# Recognizing an RrF2 family regulator with a helical minibinder

An arginine projects from a helix of the target, an RrF2 family transcriptional regulator from Hyphomicrobiales. Around it lie aliphatic side chains, the polar start of another helix, and a loop bearing an isoleucine. A 78-residue minibinder covers this surface.

Target sequence: MIDLRYPTALQIVLSLAVARESGQRCTSGELAEGLGANPVLVRKLLVPLVQRGIVASSIGKNGGVWLARPADEVTLLEVYQASVDDRRLFTVRPNVPPRCVVSRNIDWFVDGLTREAEAQLASLLAGKTIAQALQEMRARDSS

Starting binder: GEEELEDIMRELIERFAEHNPALAILFTLLANDNDVDEDEVTEMFNEMVADVDDQDELRELNRQYLRILRRLRRARRQ

Predicted complex (target, then binder):
């Protein structure tokens, strides 16, 4: 099964960053339509984005959804963390019988590997902002 | 006068903002949308009431849910 939560959350935030440049706001339904994404998924992803202060929303004629902070202050890591919630990159198998050197130590080894992989991913994603990602996309588009 | 979906959603947001901020955000998102799915609203209300033990509060929530459904169904027939 392909997990589209992070790529969709990232596209949402990038789209709102573009809209912010022209002072535009949109509804969650308009976002979903423009992304070609399931609106239920978009709304579910928007909730933690709002809770973490990446996106803002308000009701009313001048309401909608918009980027709460400048695009150069939002890291790719923040968007990732909002989209994955409490999920680990890898999980250990539960209830493995301790029968040999492998089965007695696999939980420790997988947990260590998972922590290292998550640290590397976090380092990668923390090093880039939404503004930088947009700059890269625009540079590629113009070449 | 006419009871707008936005006004109904605003009342729900105000009622639940302190106790269930995630659902209050979700109602905010839906209140601005032009084409709201009835199944999504139903799912939201099921999640909202799952932890509610107060029968008067449950009754009020169900009443607001029916108001939203009635408004959505009326809008679609037009």
């Amino acid at each position: 099964m392909i997990d589209l939560r992070y790529p969709t959350a990232l596209q949402i935030v990038l789209s709102l960053a573009v809209a912010r440049e022209s002072g535009q706001r949109c509804t969650s339904g308009e976002l979903a339509e423009g992304l070609g994404a399931n609106p239920v998924l978009v709304r579910k992803l928007l909730v933690p984005l709002v809770q973490r202060g990446i996106v803002a929303s308000s009701i009313g004629k001048n309401g909608g959804v918009w980027l709460a902070r400048p695009a150069d202050e939002v890291t790719l890591l923040e968007v990732y963390q909002a989209s994955v919630d409490d999920r680990r990159l890898f999980t250990v198998r539960p209830n493995v019988p301790p029968r040999c050197v492998v089965s007695r130590n696999i939980d420790w080894f997988v947990d260590g590997l998972t922590r290292e992989a998550e640290a590397q991913l976090a380092s990668l994603l923390a090093g880039k902002t939404i503004a930088q990602a947009l700059q890269e996309m625009r540079a590629r588009d113009s070449s | 006068g006419e009871e707008e979906l936005e006004d109904i959603m605003r009342e729900l947001i105000e009622r639940f903002a302190e106790h269930n901020p995630a659902l209050a955000i979700l109602f905010t998102l839906l209140a601005n949308d032009n084409d709201v799915d009835e199944d999504e609203v139903t799912e939201m209300f099921n999640e909202m009431v799952a932890d509610v033990d107060d029968q008067d509060e449950l009754r009020e929530l169900n009443r607001q849910y029916l108001r939203i459904l009635r408004r959505l169904r009326r809008a679609r027939r037009q």

All structures and outcomes described here are computed predictions, and none comes from an experiment.

At the outset, binder helix 2 lies across the arginine, Arg43, and reaches target Leu46, Val47 and Val50. Binder helix 1 meets target Ile59, while helix 3 faces target Val40, Arg43 and Lys44. Each step makes substitutions in the parent, the best binder so far.

## Helix 2 and its flanks

The first step combines p.Ala22Thr and p.Asn32Asp, and the modelled interaction gets much weaker. In the parent, Ala22 grazes target Val47 and Gln51, while Asn32 hydrogen-bonds to the backbone of target Ser58 and Gly60. The variant cannot be placed reliably. Aspartate lacks the amide's hydrogen-bond donor, a plausible cause, but either substitution could be responsible.

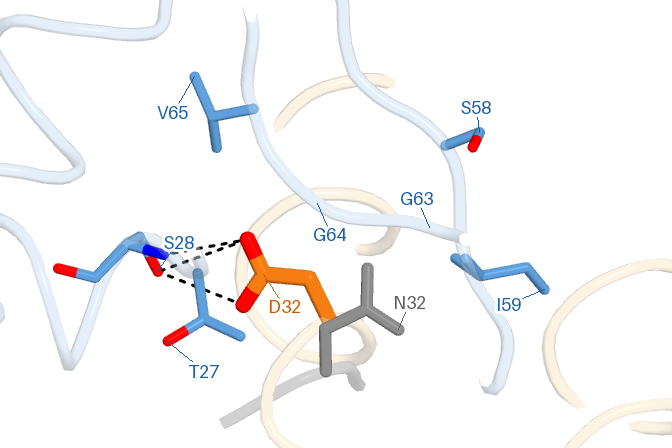
The site of p.Asn32Asp, with the old side chain gray, the new one orange, and target residues including Thr27, Ser58 and Ile59 blue. Throughout, dashed lines are the polar contacts of just the one model drawn; the discussion ignores those that don't recur across predictions.

With p.Glu40Trp, in helix 3, the design is predicted to bind more weakly. The glutamate rests against target Val40 and forms a salt bridge with Arg43, whereas the indole only brushes that arginine. Binder Asn32 also loses its bond to target Gly60. Aromatic bulk seems a poor exchange for the charge pair.

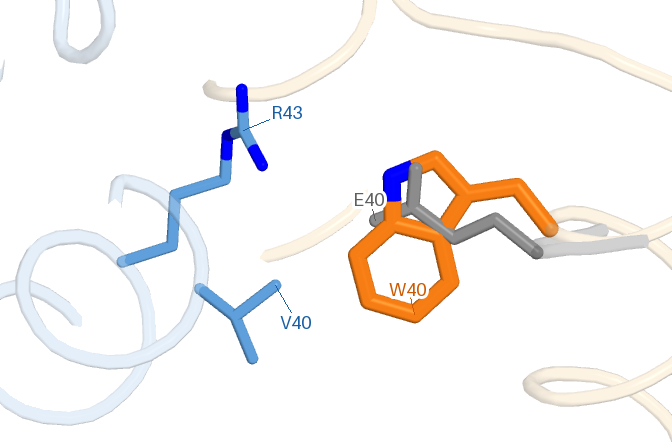
The p.Glu40Trp substitution beside target Val40 and Arg43, with the parent overlaid on the new pose.

The helix 2 substitution p.Ile25Met weakens the modelled interaction greatly. Both side chains lie against target Val47, Val50 and Gln51, so the contacts do not explain the loss. Rigid, β-branched isoleucine may fit this patch better than flexible methionine.

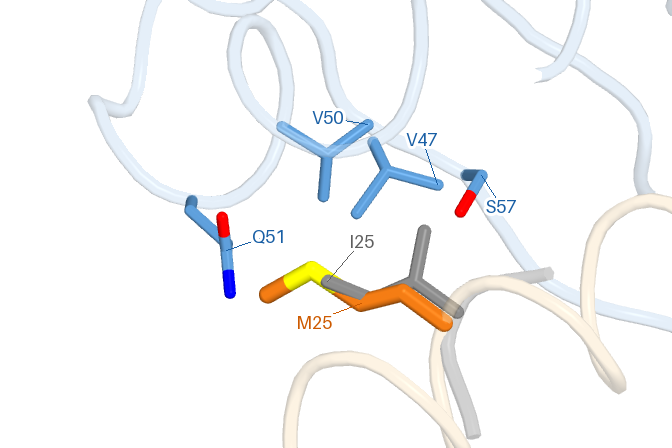
The p.Ile25Met substitution among target Val47, Val50, Gln51 and Ser57.

A turn away, p.Ala22Ile gives weaker predicted binding. Alanine scarcely reaches the target, while isoleucine settles against its Val47. The added contact brings no benefit, perhaps because the larger group disturbs the seating of the helix.

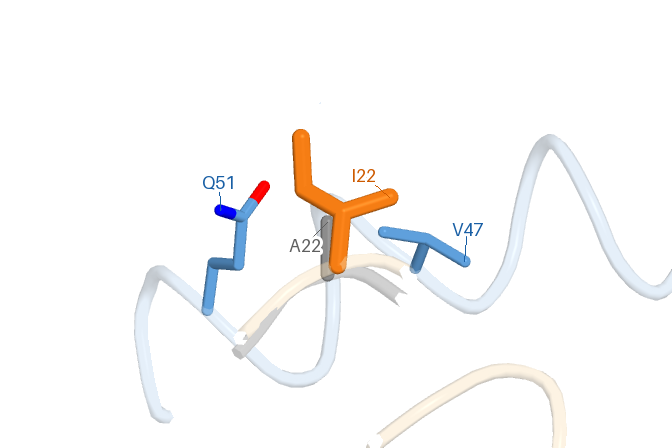
The p.Ala22Ile substitution near target Val47 and Gln51.

When p.Asn32Ser accompanies p.Glu40Leu, the modelled interaction gets weaker. Serine appears too short to reproduce asparagine's bonds to the target backbone at Ser58 and Gly60. Leucine gives up the salt bridge to target Arg43 and finds no lasting contact. The two effects cannot be separated.

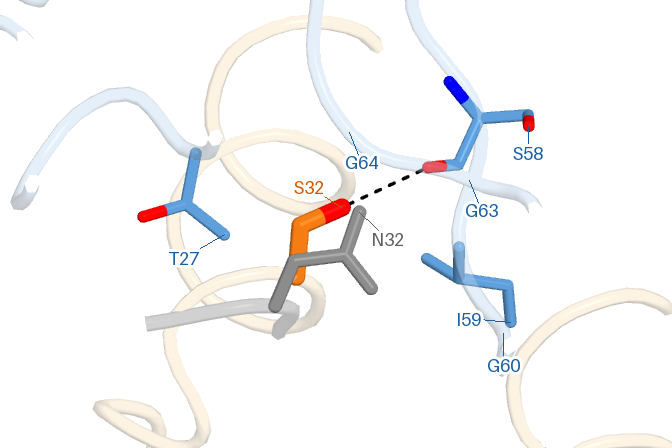
The p.Asn32Ser substitution with target Thr27 and the loop around Ile59.

Just past helix 2, p.Asp33Gln is predicted to weaken binding. The aspartate hydrogen-bonds to target Thr27 and Ser28 and to the backbone of Ser28 and Gly29, and it pairs with Arg43. Glutamine keeps bonds to Ser28 and Gly29 but cannot form the salt bridge. A carboxylate probably suits this niche because both an arginine and the exposed NH groups at a helix's start attract anions.

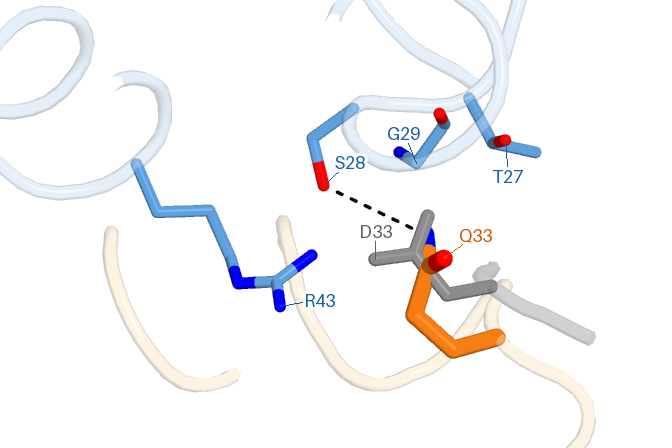
The p.Asp33Gln substitution facing target Thr27, Ser28, Gly29 and Arg43.

In helix 1, p.Met9Ile makes the modelled interaction weaker. Methionine just reaches target Ile59, and the shorter isoleucine makes no consistent contact. So marginal a contact may not be the whole explanation, and packing within the binder could also matter.

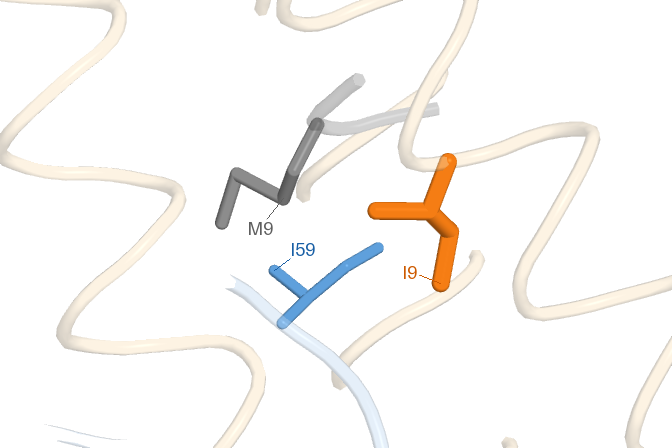
The p.Met9Ile substitution and target Ile59, with the parent overlaid on the new pose.

A design carrying p.Ile25Leu and p.Glu40Tyr is predicted to bind far more weakly. It replaces both the isoleucine on target Val47 and Val50 and an acidic partner of Arg43, and no dependable binding geometry emerges. The result agrees with the earlier single substitutions at these positions, without showing which change dominates.

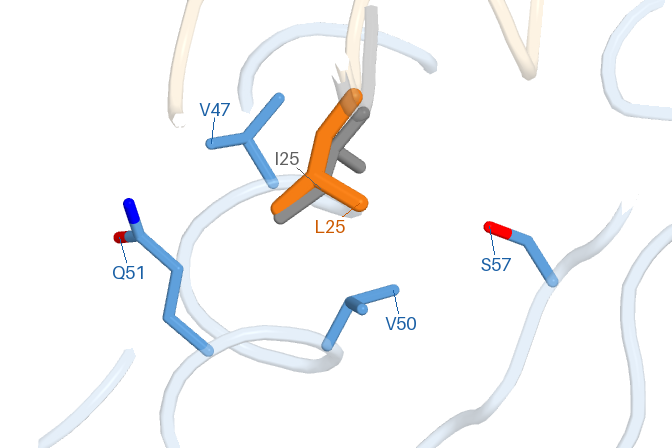
The p.Ile25Leu substitution with target Val47, Val50, Gln51 and Ser57.

## Around target Arg43 and Ile59

Pairing p.Ala31Phe with p.Asp33Asn weakens the modelled interaction. Phenylalanine touches target Ile59 less than alanine does. Asparagine retains hydrogen bonds to target Thr27, Ser28 and Gly29 but forfeits the salt bridge. Binder Asn32 also shifts its bonds from target Ser58 and Gly60 to Ser28 and Ser57, so lost charge is only one possible cause.

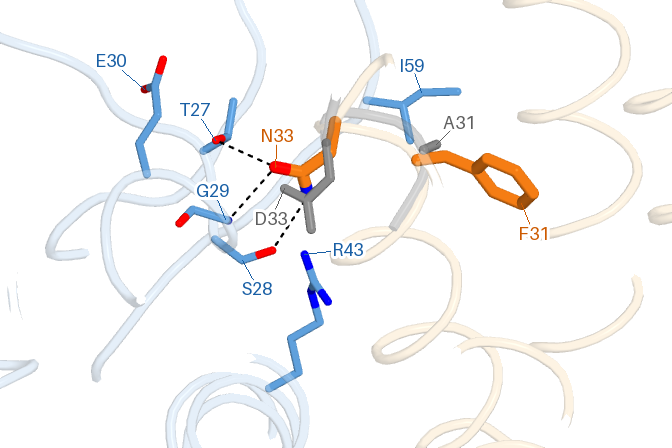
The p.Asp33Asn and p.Ala31Phe substitutions with target residues including Thr27, Ser28, Arg43 and Ile59.

With p.Asp33Thr alone, predicted binding is weaker. Threonine only skims target Thr27, Gly29 and Arg43, without aspartate's hydrogen bonds or salt bridge. A short, neutral side chain apparently cannot sustain that network.

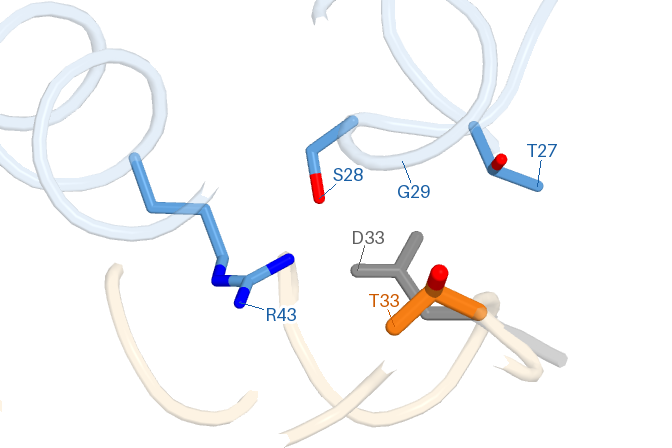
The p.Asp33Thr substitution beside target Thr27, Ser28, Gly29 and Arg43.

Together, p.Asp33Glu and p.Glu43Asp leave the modelled interaction about the same, and the parent is retained. Binder Glu33 keeps bonds to target Ser28 and Gly29 and the bridge to Arg43, though not the bond to Thr27. In helix 3, binder Asp43 no longer reaches target Lys44. Unless the substitutions offset each other, charge matters more than length at position 33, and this lysine pairing is dispensable.

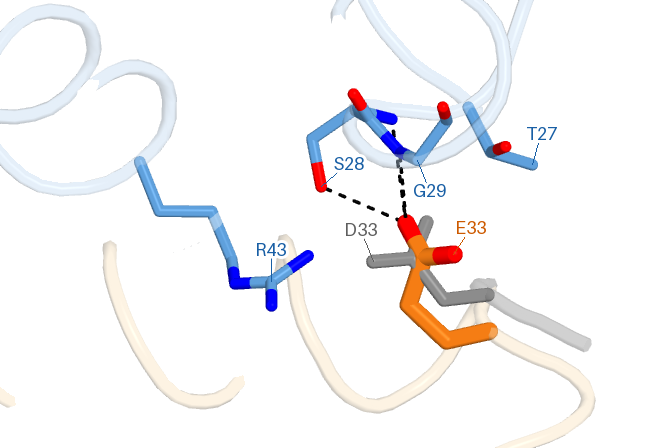
The p.Asp33Glu substitution with target Thr27, Ser28, Gly29 and Arg43.

After p.Leu30Asp, in helix 2, the design is predicted to bind more weakly. Leucine's packing against target Arg43 becomes a salt bridge, but binder Leu29, Asn32 and Glu40 lose contact with target Ser28, Thr27 and Val40, respectively. Arginine has an aliphatic stem as well as a charged tip, and nonpolar contact seems more useful from this position.

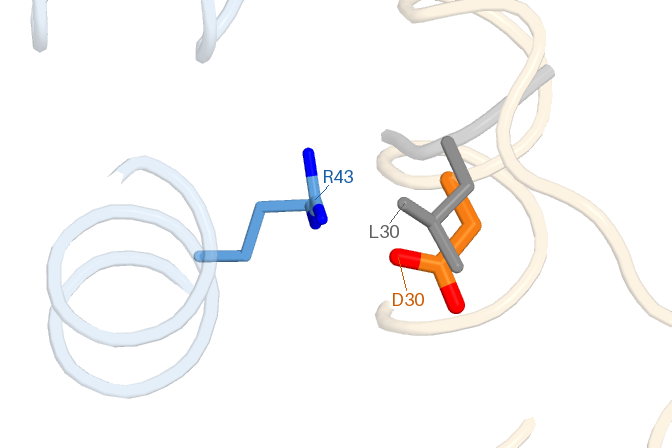
The p.Leu30Asp substitution next to target Arg43.

Predicted binding is essentially unchanged by p.Glu6Met, which is not carried forward. Either side chain leans from helix 1 onto target Ile59, although binder Asn32 slips off target Thr27 in the variant. Position 6 appears not to need its charge.

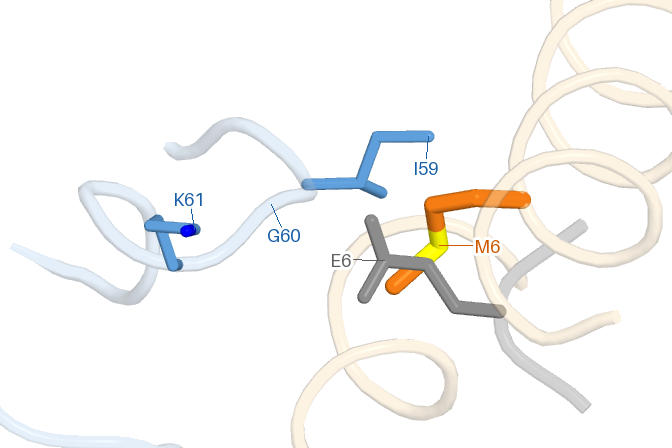
The p.Glu6Met substitution near target Ile59, Gly60 and Lys61.

## The surface at target Leu46

The modelled interaction gets far weaker with p.Leu29Tyr. In the parent, this helix 2 leucine nestles among target Ser28, Arg43 and Leu46, but the variant has no trustworthy docked arrangement. The long phenolic side chain is probably too large for the space.

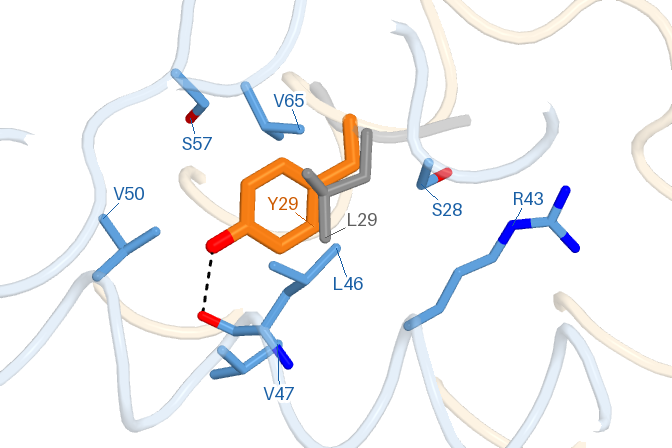
The p.Leu29Tyr substitution among target residues including Ser28, Arg43 and Leu46.

At the same position, p.Leu29Thr yields weaker predicted binding. Threonine still meets target Leu46, and its backbone hydrogen-bonds to Ser28, but the packing against Arg43 disappears. The new bond seemingly does not repay the lost hydrophobic volume.

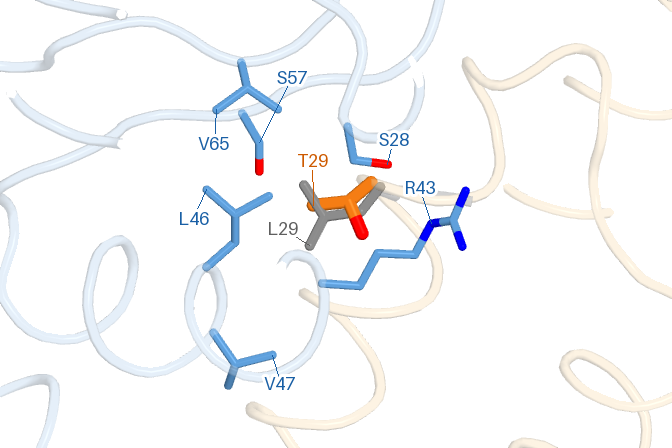
The p.Leu29Thr substitution with target Ser28, Arg43, Leu46 and their neighbors.

With p.Leu29Pro, the design is predicted to bind much more weakly. Its position on the target becomes uncertain. Proline lacks both leucine's reach and a backbone NH, so it likely distorts helix 2 as well as vacating the space beside target Leu46.

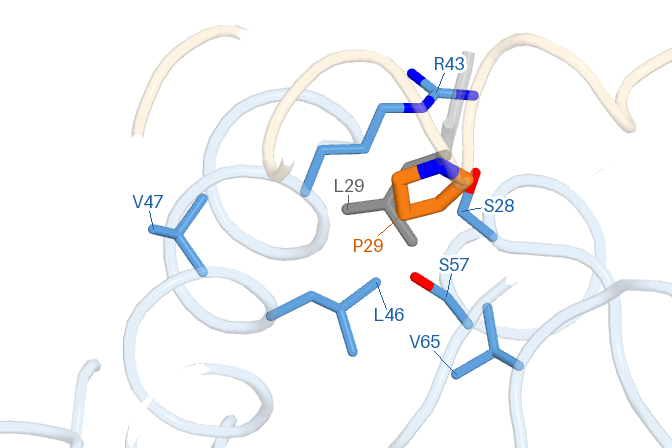
The p.Leu29Pro substitution with nearby target residues including Ser28, Arg43 and Leu46.

## Helix 3 and its surroundings

Combining p.Asp54Gly, in a loop, with p.Glu60Ala, in helix 4, makes the modelled interaction much stronger, and this design becomes the parent. Neither position steadily touches the target before or after, although binder Met9 now sits against target Ile59. The contacts hardly explain so large a gain. Glycine may ease a turn and alanine may stabilize the helix, but neither is tested alone.

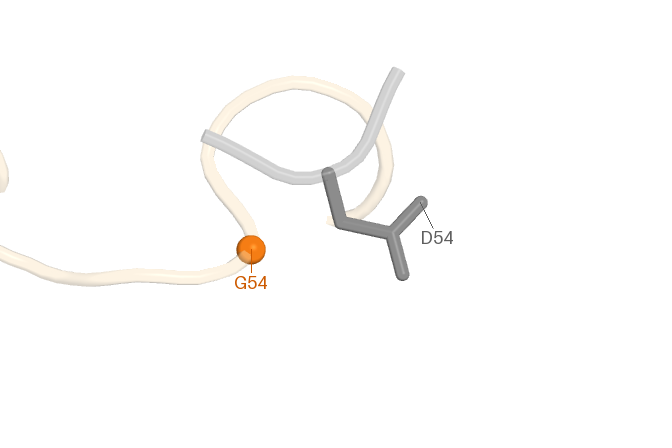
The p.Asp54Gly substitution, with the previous binder overlaid on the new pose and no target residue close enough to draw.

Adding p.Met44Glu, in helix 3, gives a design predicted to bind more tightly, and the substitution is kept. Methionine only grazes target Val40, Arg43 and Lys44, whereas glutamate lies against Val40 and forms a salt bridge with Arg43. These gains appear to outweigh the loss of binder Asp33's bonds to the side chains of target Thr27 and Ser28, and of binder Leu29's contact with that serine.

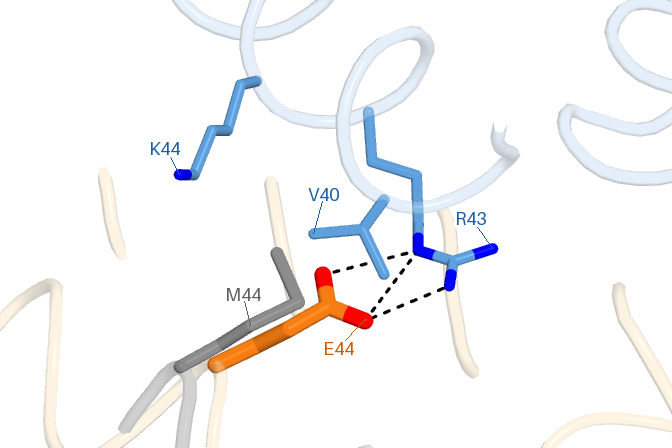
The p.Met44Glu substitution facing target Val40, Arg43 and Lys44.

On that parent, p.Asp37Thr strengthens the modelled interaction and is retained. Neither residue at this loop position holds a contact with the target. However, binder Asp33 recovers its bonds to target Thr27 and Ser28, and binder Asn32 meets Thr27, while binder Glu40 loses its bridge to Arg43. Removing a charge from this acidic loop may let it settle more favorably.

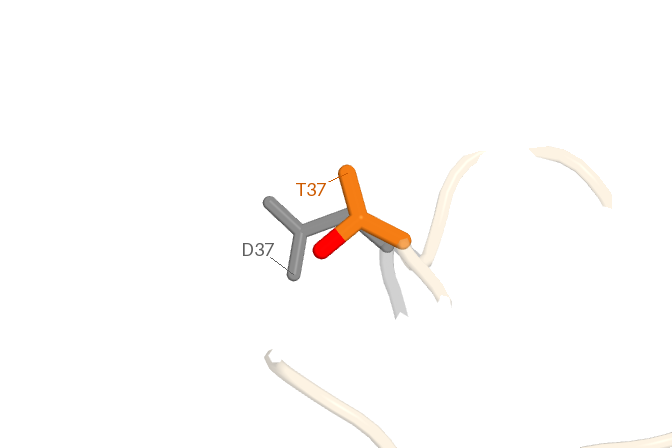
The p.Asp37Thr substitution, with no target residue near enough to show.

## The interface as a whole

The best design carries p.Asp37Thr, p.Met44Glu, p.Asp54Gly and p.Glu60Ala. It is predicted to bind far more tightly than the starting binder, with a confidently modelled interface.

Final binder: GEEELEDIMRELIERFAEHNPALAILFTLLANDNDVTEDEVTEEFNEMVADVDGQDELRALNRQYLRILRRLRRARRQ

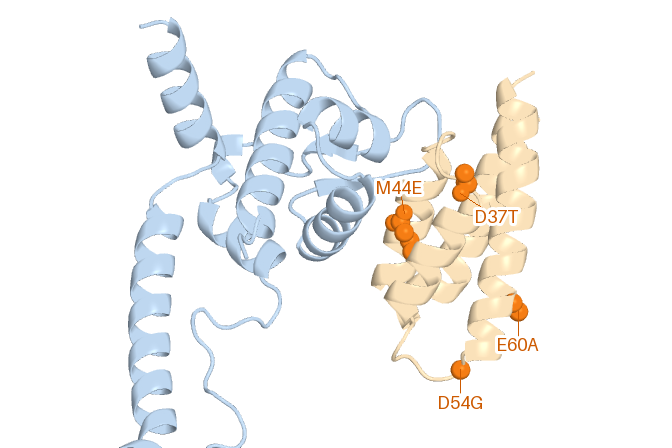
The final complex, with the target pale blue, the binder pale orange, and side chains that differ from the start as orange spheres.

The predictions favor a closely fitted aliphatic face on binder helix 2: Ile25 against target Val47 and Val50, Leu29 against target Leu46 and Arg43, and Leu26 and Leu30 along that arginine. They favor an acid at binder position 33, bridging the target's helix start and Arg43, and a glutamate at position 44 that also reaches the arginine. Binder Asn32 supplies an amide for the target's loop backbone, although its contribution is never isolated. At the edges, helix 1 covers target Ile59, with methionine preferred to isoleucine at binder position 9, and binder Glu47 now pairs with target Lys44.

The predictions disfavor added bulk at binder position 22, methionine at 25, tyrosine, threonine or proline at 29, aspartate at 30, neutral replacements at 33 and tryptophan at 40. They favor preserving the central contacts while adjusting the surrounding loops and helices, including positions that make no lasting contact with the target.